# Fitting an antibody to a helical patch of mixed charge

This site on a putative bacterial pterin-4-alpha-carbinolamine dehydratase mixes hydrophobic, acidic and basic side chains on a largely helical surface. The chemical problem is to cover the greasy parts while compensating any charge that loses its surrounding water.

Target sequence: MEKLRKEEAQDLIKRLKNWKLQDEQISAQWQFTDFTEAMVFINKVAILAERHGHHPEIFNVYNRVRLTLTTHDAGGLTQKDFDLAMAIDELLS

Starting antibody Fv: VH: QVQLQQWGAGLLKPSETLSLTCAVYGGSFSGYLWSWIRQPPGKGLEWIGEILASGIILYNPSLKSRVTMSVDTSKNQFSLKVSSVTAADTAVYFCARIPKGLLGIDVWGKGTTVTVSS VL: QSVLTQPPSASGTPGQRVSISCSGSSSNIGRSTVWWYQQLPGTAPKLLIFENNKRPSGVPDRFSGSKSGTSASLAISGLRSEDEADYYCAALDVKLLSTVFGTGTKVTVL

This is the structural model for those sequences.
């Protein structure tokens, strides 16, 4: 698993819908109708994360969810971060 | 070298419950996802469901009301039950392994032929 | 589309090349790796190609896979009589959160 160059990460972020690239991480936020809908989304993300073998930091308060992806073992962003982010975007489309 | 051994009753009458078990030998049970797939005679493969590493179970929506899967980690086994069987449930049933972090099946059981009499 | 579409059959003579297509959607092949399984008559499926184009140990290099967009292809070069089997593609569908299989292709060696 190889850390991406800054230029590679900048190109990959363009394929994502609601993700921001900052400080060797990508993150995105959503606001749902209520807590139940936020938890449904979180559980679907958990299923995708287990299948990909790669897991986000998950922050949730009530109906708001923020996901943050980075690859700790690589010290930055890898293709796994973007693959999972793309799957999450497709889940919501 | 991992091996999946499966067993269960092969001949059922309509309305009975199909019960199959799969045991894992020669490898770890933890760190994998476990699945059941079936194949009616002369037909293709149909995914029945899978057990995630967390213990959450996903079912094929078309079968969900009749299907129950379970796991016994102390025996390294997982099981399938299909209630209220009909002739349409006649198939070869396979258990299967999915490595965590990969998106497909790497090991298949040998299959159990299940026939539901008409 | 919850099922991956394959041609129902393909055939060739020994030594020929046969290709099998697998058509899906943005939620499966478009976002996930494609896996191929070989099912010899009367047997369980066996892993043939994983992660689009990789061969497990023991699979001859005359089997190759590729993926482009929402479609994938399996090629068998140097066709042999023992390649007569059913072939299935498969992928994770990220919206269904489940594995979807192709319709299957029967390869006949003439």
């Amino acid at each position: 698993m190889e850390k991406l160059r800054k230029e590679e990460a900048q190109d990959l972020i363009k394929r994502l819908k609601n993700w921001k690239l900052q400080d060797e991480q990508i993150s995105a936020q959503w606001q749902f109708t209520d807590f139940t809908e936020a938890m449904v989304f979180i559980n679907k993300v958990a299923i995708l994360a287990e299948r990909h073998g790669h897991h986000p930091e998950i922050f949730n308060v009530y109906n708001r969810v923020r996901l943050t992806l980075t690859t700790h073992d690589a010290g930055g962003l890898t293709q796994k971060d973007f693959d999972l982010a793309m799957a999450i975007d497709e889940l919501l489309s | 070298q991992v091996q999946l051994q499966q067993w269960g009753a092969g001949l059922l009458k309509p309305s009975e419950t199909l019960s199959l078990t799969c045991a894992v030998y020669g490898g770890s049970f933890s760190g994998y996802l476990w699945s059941w797939i079936r194949q009616p005679p002369g037909k293709g493969l149909e995914w029945i469901g899978e057990i995630l590493a967390s213990g959450i179970i996903l079912y094929n929506p078309s079968l969900k009301s009749r299907v129950t899967m379970s796991v016994d980690t102390s025996k390294n086994q997982f099981s399938l039950k299909v209630s209220s069987v009909t002739a349409a449930d006649t198939a070869v049933y396979f258990c299967a392994r999915i490595p965590k972090g990969l998106l497909g099946i790497d090991v298949w059981g040998k299959g159990t032929t299940v026939t539901v009499s008409s | 589309q919850s099922v991956l579409t394959q041609p129902p059959s393909a055939s060739g003579t020994p030594g020929q090349r046969v290709s099998i297509s697998c058509s899906g959607s943005s939620s499966n092949i478009g976002r996930s790796t494609v896996w191929w399984y070989q099912q010899l008559p009367g047997t369980a499926p066996k892993l043939l190609i994983f992660e689009n184009n990789k061969r497990p140990s023991g699979v001859p290099d005359r089997f190759s896979g590729s993926k482009s967009g929402t479609s994938a292809s399996l090629a068998i070069s140097g066709l042999r009589s023992e390649d007569e089997a059913d072939y299935y593609c498969a992928a994770l569908d990220v919206k269904l959160l489940s594995t979807v299989f192709g319709t299957g292709t029967k390869v006949t060696v003439l």

Binder residues are marked HC (heavy chain) or LC (light chain), and numbering runs sequentially along each chain, not by an antibody scheme. Every effect comes from comparing predicted interfaces, so structures and outcomes alike are computed, not measured. Each step modifies the best design so far, called the template.

## The hydrophobic patch and the surroundings of target Arg51

The first step pairs LC S27Y with LC L97Y. LC Ser27 rests against target Glu90, while LC Leu97 covers target Lys44, Ile47 and Leu48. With both tyrosines, this is likely a poorer binder than the template. No reliable pose emerges. The rings may be too bulky, but the blame cannot be assigned to either one.

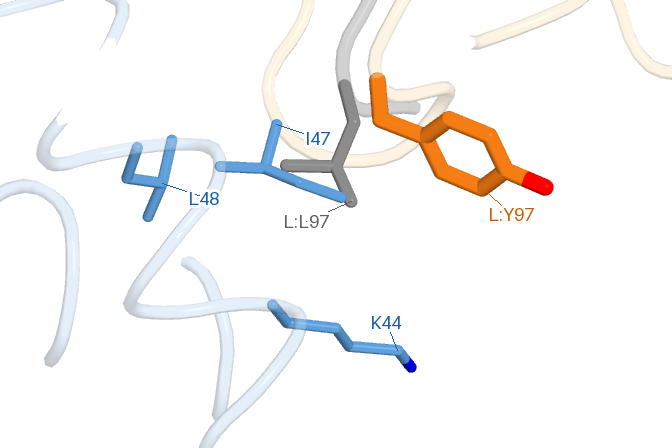
LC L97Y is overlaid on the earlier pose, with the old side chain gray, the new one orange, and target Lys44, Ile47 and Leu48 blue. The close-ups each come from a single predicted structure, whose polar contacts are dashed; the text follows the consensus of the predictions, so the two can differ.

HC L103Q replaces a leucine that lies against target Arg51 and His52 and hydrogen-bonds to that arginine through its backbone. Its predicted effect is to strengthen binding, and the variant becomes the template. Glutamine keeps both Arg51 contacts and gives up His52. Meanwhile, the backbone of HC Gly101 gains a hydrogen bond to that of target Glu50, and the HC Leu102 backbone gains one to target Arg51. The benefit may come from how the whole loop settles.

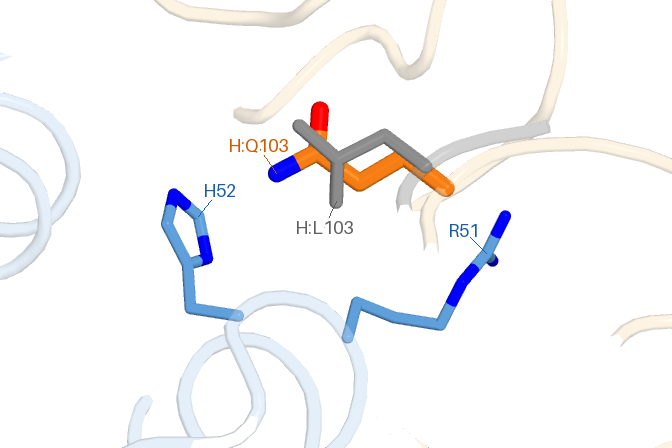
HC L103Q is shown with target Arg51 and His52.

HC E50V removes the glutamate that forms a salt bridge with target Arg51. The computed verdict is reduced binding. Valine finds no steady contact, and the HC Leu102 backbone bond disappears. LC Thr99 picks up a hydrogen bond to the arginine, but a neutral partner apparently cannot make up for the carboxylate.

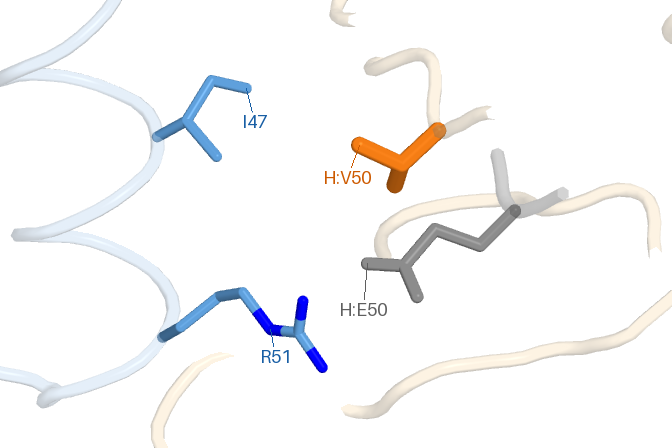
HC E50V is shown with target Ile47 and Arg51.

The next step combines HC G101Y and LC K95H. The glycine makes the backbone bond to target Glu50, while the lysine leans on target Glu90 and hydrogen-bonds to the backbone of target Ser93. The result is likely a far poorer binder than the template. There is no dependable pose to inspect. Crowding in the HC loop and loss of the lysine's reach are both plausible causes.

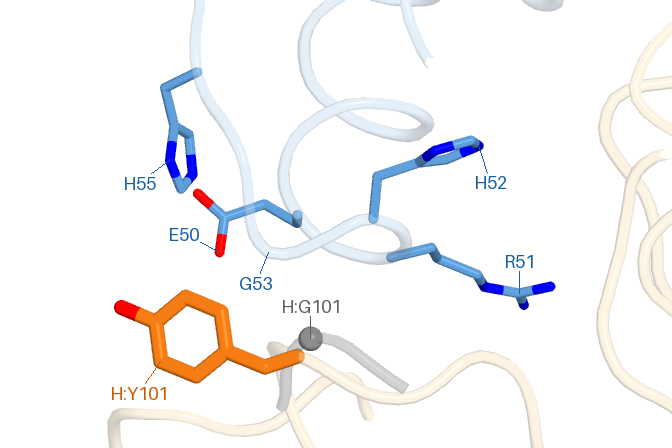
HC G101Y is shown with target Glu50, Arg51, His52, Gly53 and His55.

## The charge pairs and their neighbours

LC R31Y replaces an arginine that lies across target Met86 and Glu90 and forms a salt bridge with the latter. What this does in the prediction is weaken binding sharply. The complex no longer has a convincing arrangement. Tyrosine offers packing surface but no positive charge, which suggests that the ion pair matters, although shape may contribute too.

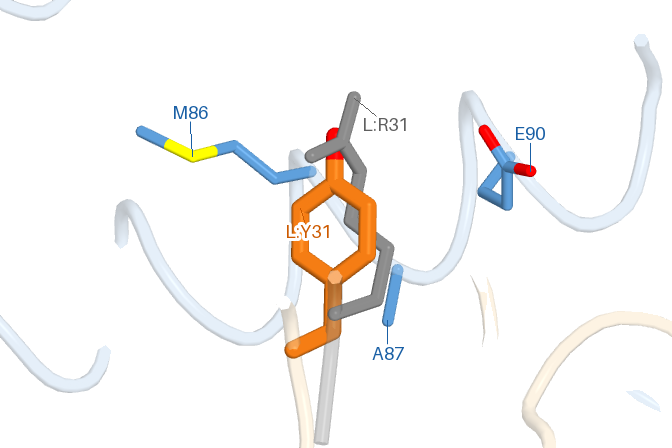
LC R31Y is shown with target Met86, Ala87 and Glu90.

HC L102D comes together with LC L97R. The HC leucine bonds to target Arg51 through its backbone, and the LC leucine sits on target Lys44, Ile47 and Leu48. The modelled verdict is greatly reduced binding, with no trustworthy pose. Arginine would bring charge onto a hydrophobic patch beside a lysine, but this step alone cannot separate the two replacements.

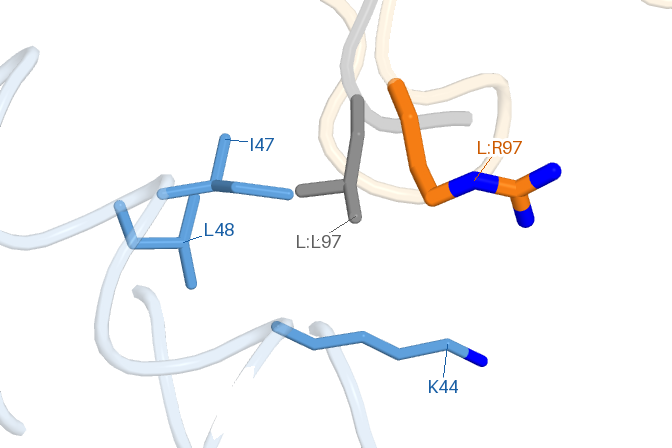
LC L97R is overlaid on the earlier pose beside target Lys44, Ile47 and Leu48.

HC L102Y with LC L97E changes the same two leucines, one bonded to target Arg51 and the other covering the hydrophobic patch. This pair likely makes a far poorer binder than the template, and its placement is uncertain. Every variant that alters LC Leu97 has lost ground, consistent with a need for an aliphatic side chain, though each carries a second change.

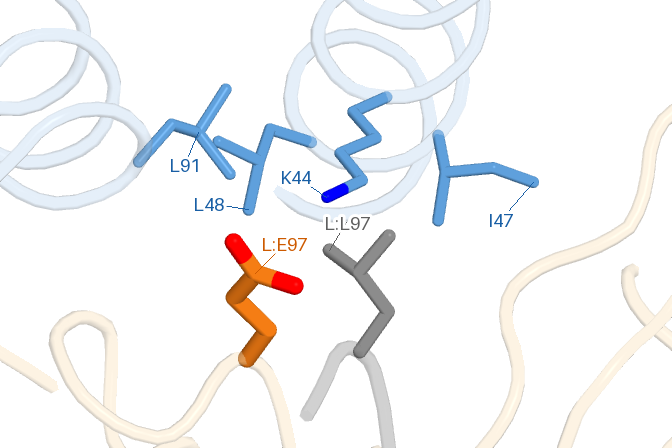
LC L97E is shown with target Lys44, Ile47, Leu48 and Leu91.

HC E50R reverses the charge of the salt-bridge partner of target Arg51. The expected effect is to weaken binding severely, and no reliable pose results. The comparison with valine is instructive: removing the negative charge costs something, while installing a large cation probably adds repulsion and crowding.

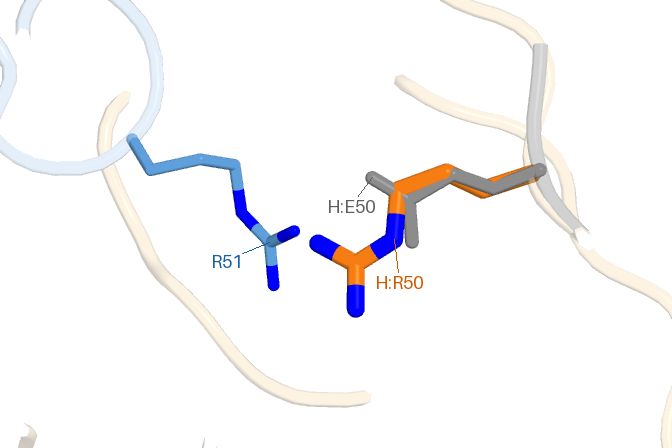
HC E50R is overlaid on the earlier pose beside target Arg51.

LC S26N replaces a serine that hydrogen-bonds to target Glu90. The predicted verdict is improved binding, so it joins HC L103Q in the template. Asparagine only grazes the glutamate, and a backbone hydrogen bond from LC Ser27 to that residue is also lost. These contacts do not explain the gain.

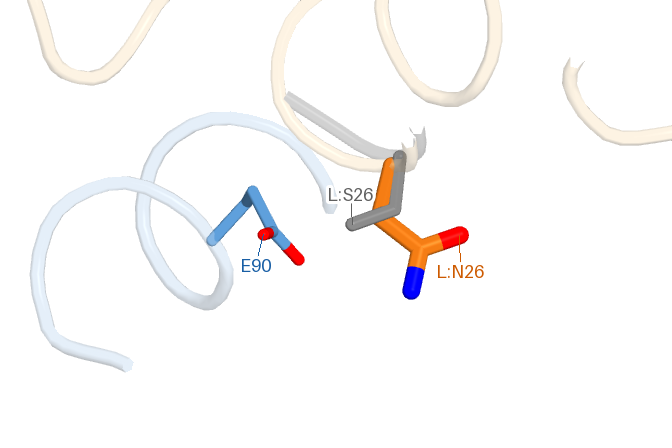
LC S26N is shown with target Glu90.

## The HC loops over target Ile47, Glu50 and Arg51

HC L33Q changes a leucine that just brushes target Arg51. The variant is likely on par with the template and is not carried forward. Glutamine lightly touches target Glu50 and Arg51, and LC Thr99 gains a hydrogen bond to the arginine. This peripheral position seems not to require a hydrophobic residue.

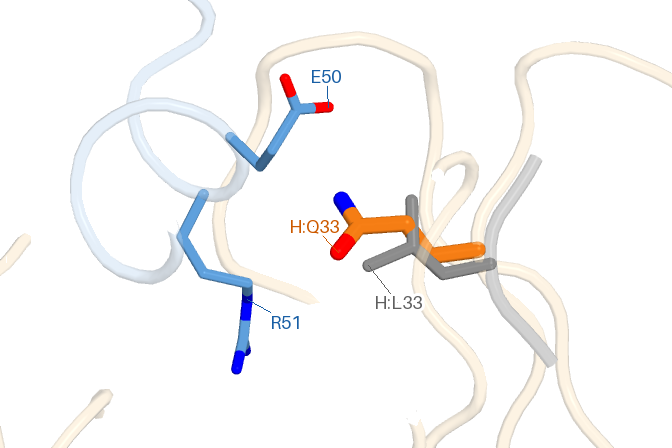
HC L33Q is shown with target Glu50 and Arg51.

HC L33H and HC L58V alter that same leucine near target Arg51 and another that rests on target Ile47. Their computed effect is to strengthen binding, and both enter the template. Histidine skims target Glu50 and Arg51, while valine keeps the isoleucine contact. HC Glu50 now also packs against target Arg51, and HC Leu52 against target Glu50. A closer fit among neighbours may be responsible, but neither replacement can be credited alone.

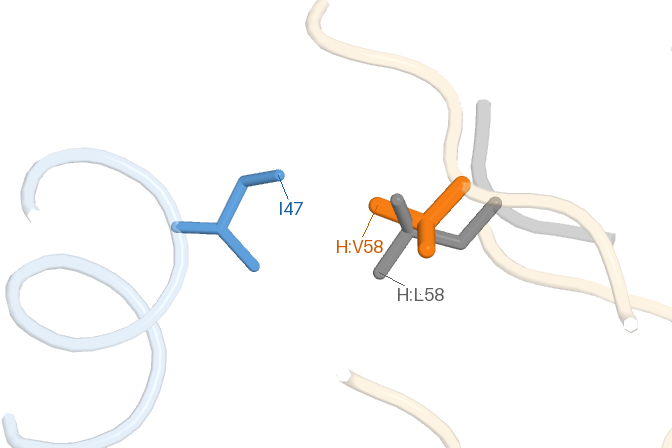
HC L58V is shown with target Ile47.

HC L102D is now tried by itself, at a leucine that makes only glancing contact with target Arg51 in this template. The modelled verdict is essentially unchanged binding, so leucine stays. Aspartate is equally marginal, and LC Ser27 loses its packing against target Glu90. This tolerance points to LC L97R as the likelier problem in the earlier pair, although the template has since changed.

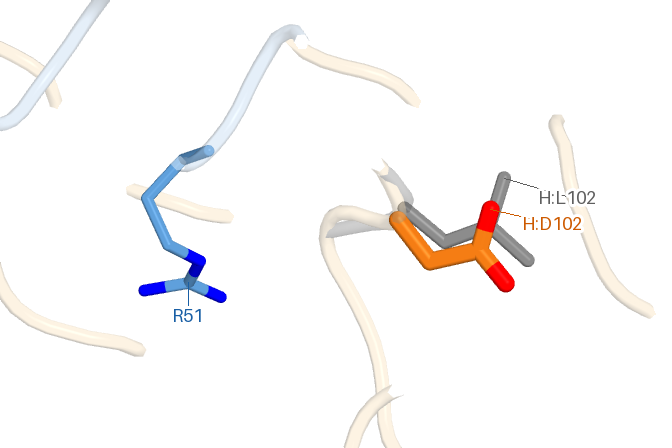
HC L102D is shown with target Arg51.

HC L52V shortens a leucine that spans target Ile47 and Glu50. It likely gives a poorer binder than the template. Valine retains the glutamate contact, and HC His33 also settles against that residue, but the isoleucine contact is gone. Leucine's extra length is probably needed to reach the hydrophobic surface.

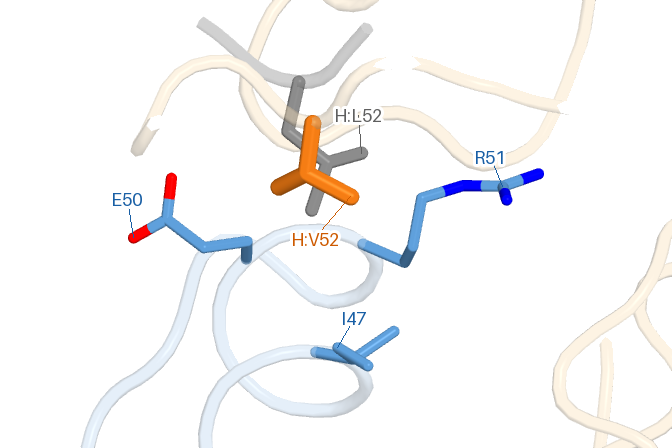
HC L52V is shown with target Ile47, Glu50 and Arg51.

HC K100E is combined with HC G101A. The lysine scarcely meets target Glu50, and the glycine now only skirts the target stretch from Glu50 to Gly53. The pair is predicted to leave binding about as it is, and the template stands. The new glutamate sits near the like charge of target Glu50, while alanine brushes target His52 and Gly53. HC His33 gains a hydrogen bond to the target Glu50 backbone, HC Leu52 meets target Arg51, and LC Val94 meets target Ala87. These additions may offset some repulsion.

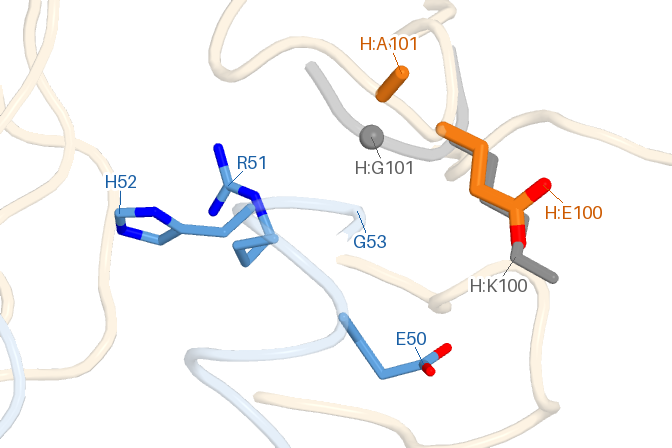
HC K100E and HC G101A are shown with target Glu50, Arg51, His52 and Gly53.

HC H33K replaces the histidine lying at the fringe of target Glu50 and Arg51. The computed verdict is greatly reduced binding. Lysine touches the same residues just as lightly, so the contacts offer no explanation. Leucine, glutamine and histidine can all be neutral, whereas lysine's positive charge may repel the target arginine or disturb its salt bridge.

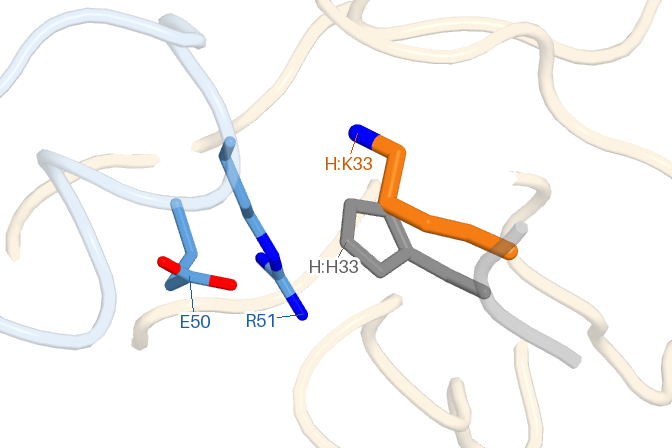
HC H33K is shown with target Glu50 and Arg51.

## The interface as a whole

The best design of the series carries HC L33H, HC L58V, HC L103Q and LC S26N. It is predicted to bind far better than the start, with a confidently modelled interface.

Final sequence: VH: QVQLQQWGAGLLKPSETLSLTCAVYGGSFSGYHWSWIRQPPGKGLEWIGEILASGIIVYNPSLKSRVTMSVDTSKNQFSLKVSSVTAADTAVYFCARIPKGLQGIDVWGKGTTVTVSS VL: QSVLTQPPSASGTPGQRVSISCSGSNSNIGRSTVWWYQQLPGTAPKLLIFENNKRPSGVPDRFSGSKSGTSASLAISGLRSEDEADYYCAALDVKLLSTVFGTGTKVTVL

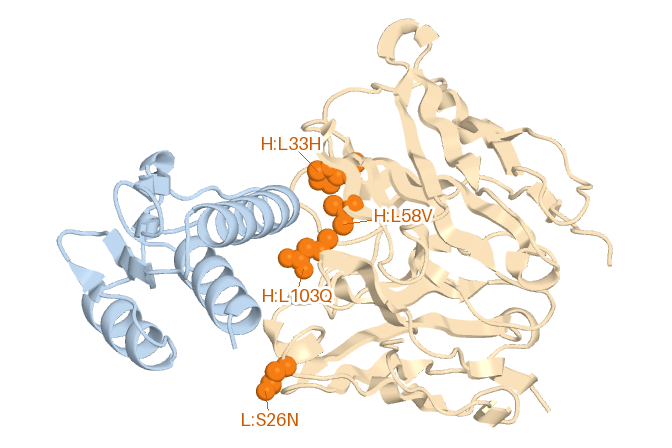
The final complex has the target in pale blue and the binder in pale orange, with side chains that differ from the start as orange spheres.

The predictions favor two charge pairs: an acid at HC position 50 for target Arg51, and arginine at LC position 31 for target Glu90. Alongside them, they favor aliphatic cover for target Ile47 and Leu48, shared among LC Leu97, LC Val94, HC Leu52, HC Ile56 and HC Val58. HC position 52 seems to need leucine's reach, whereas valine suffices at HC position 58. Neutral amides are preferred at HC position 103, whose backbone bonds to target Arg51, and at LC position 26.

They argue against breaking either salt bridge, placing positive charge at HC positions 33 or 50 and, on the weaker evidence of paired replacements, putting a charged or bulky aromatic residue at LC position 97.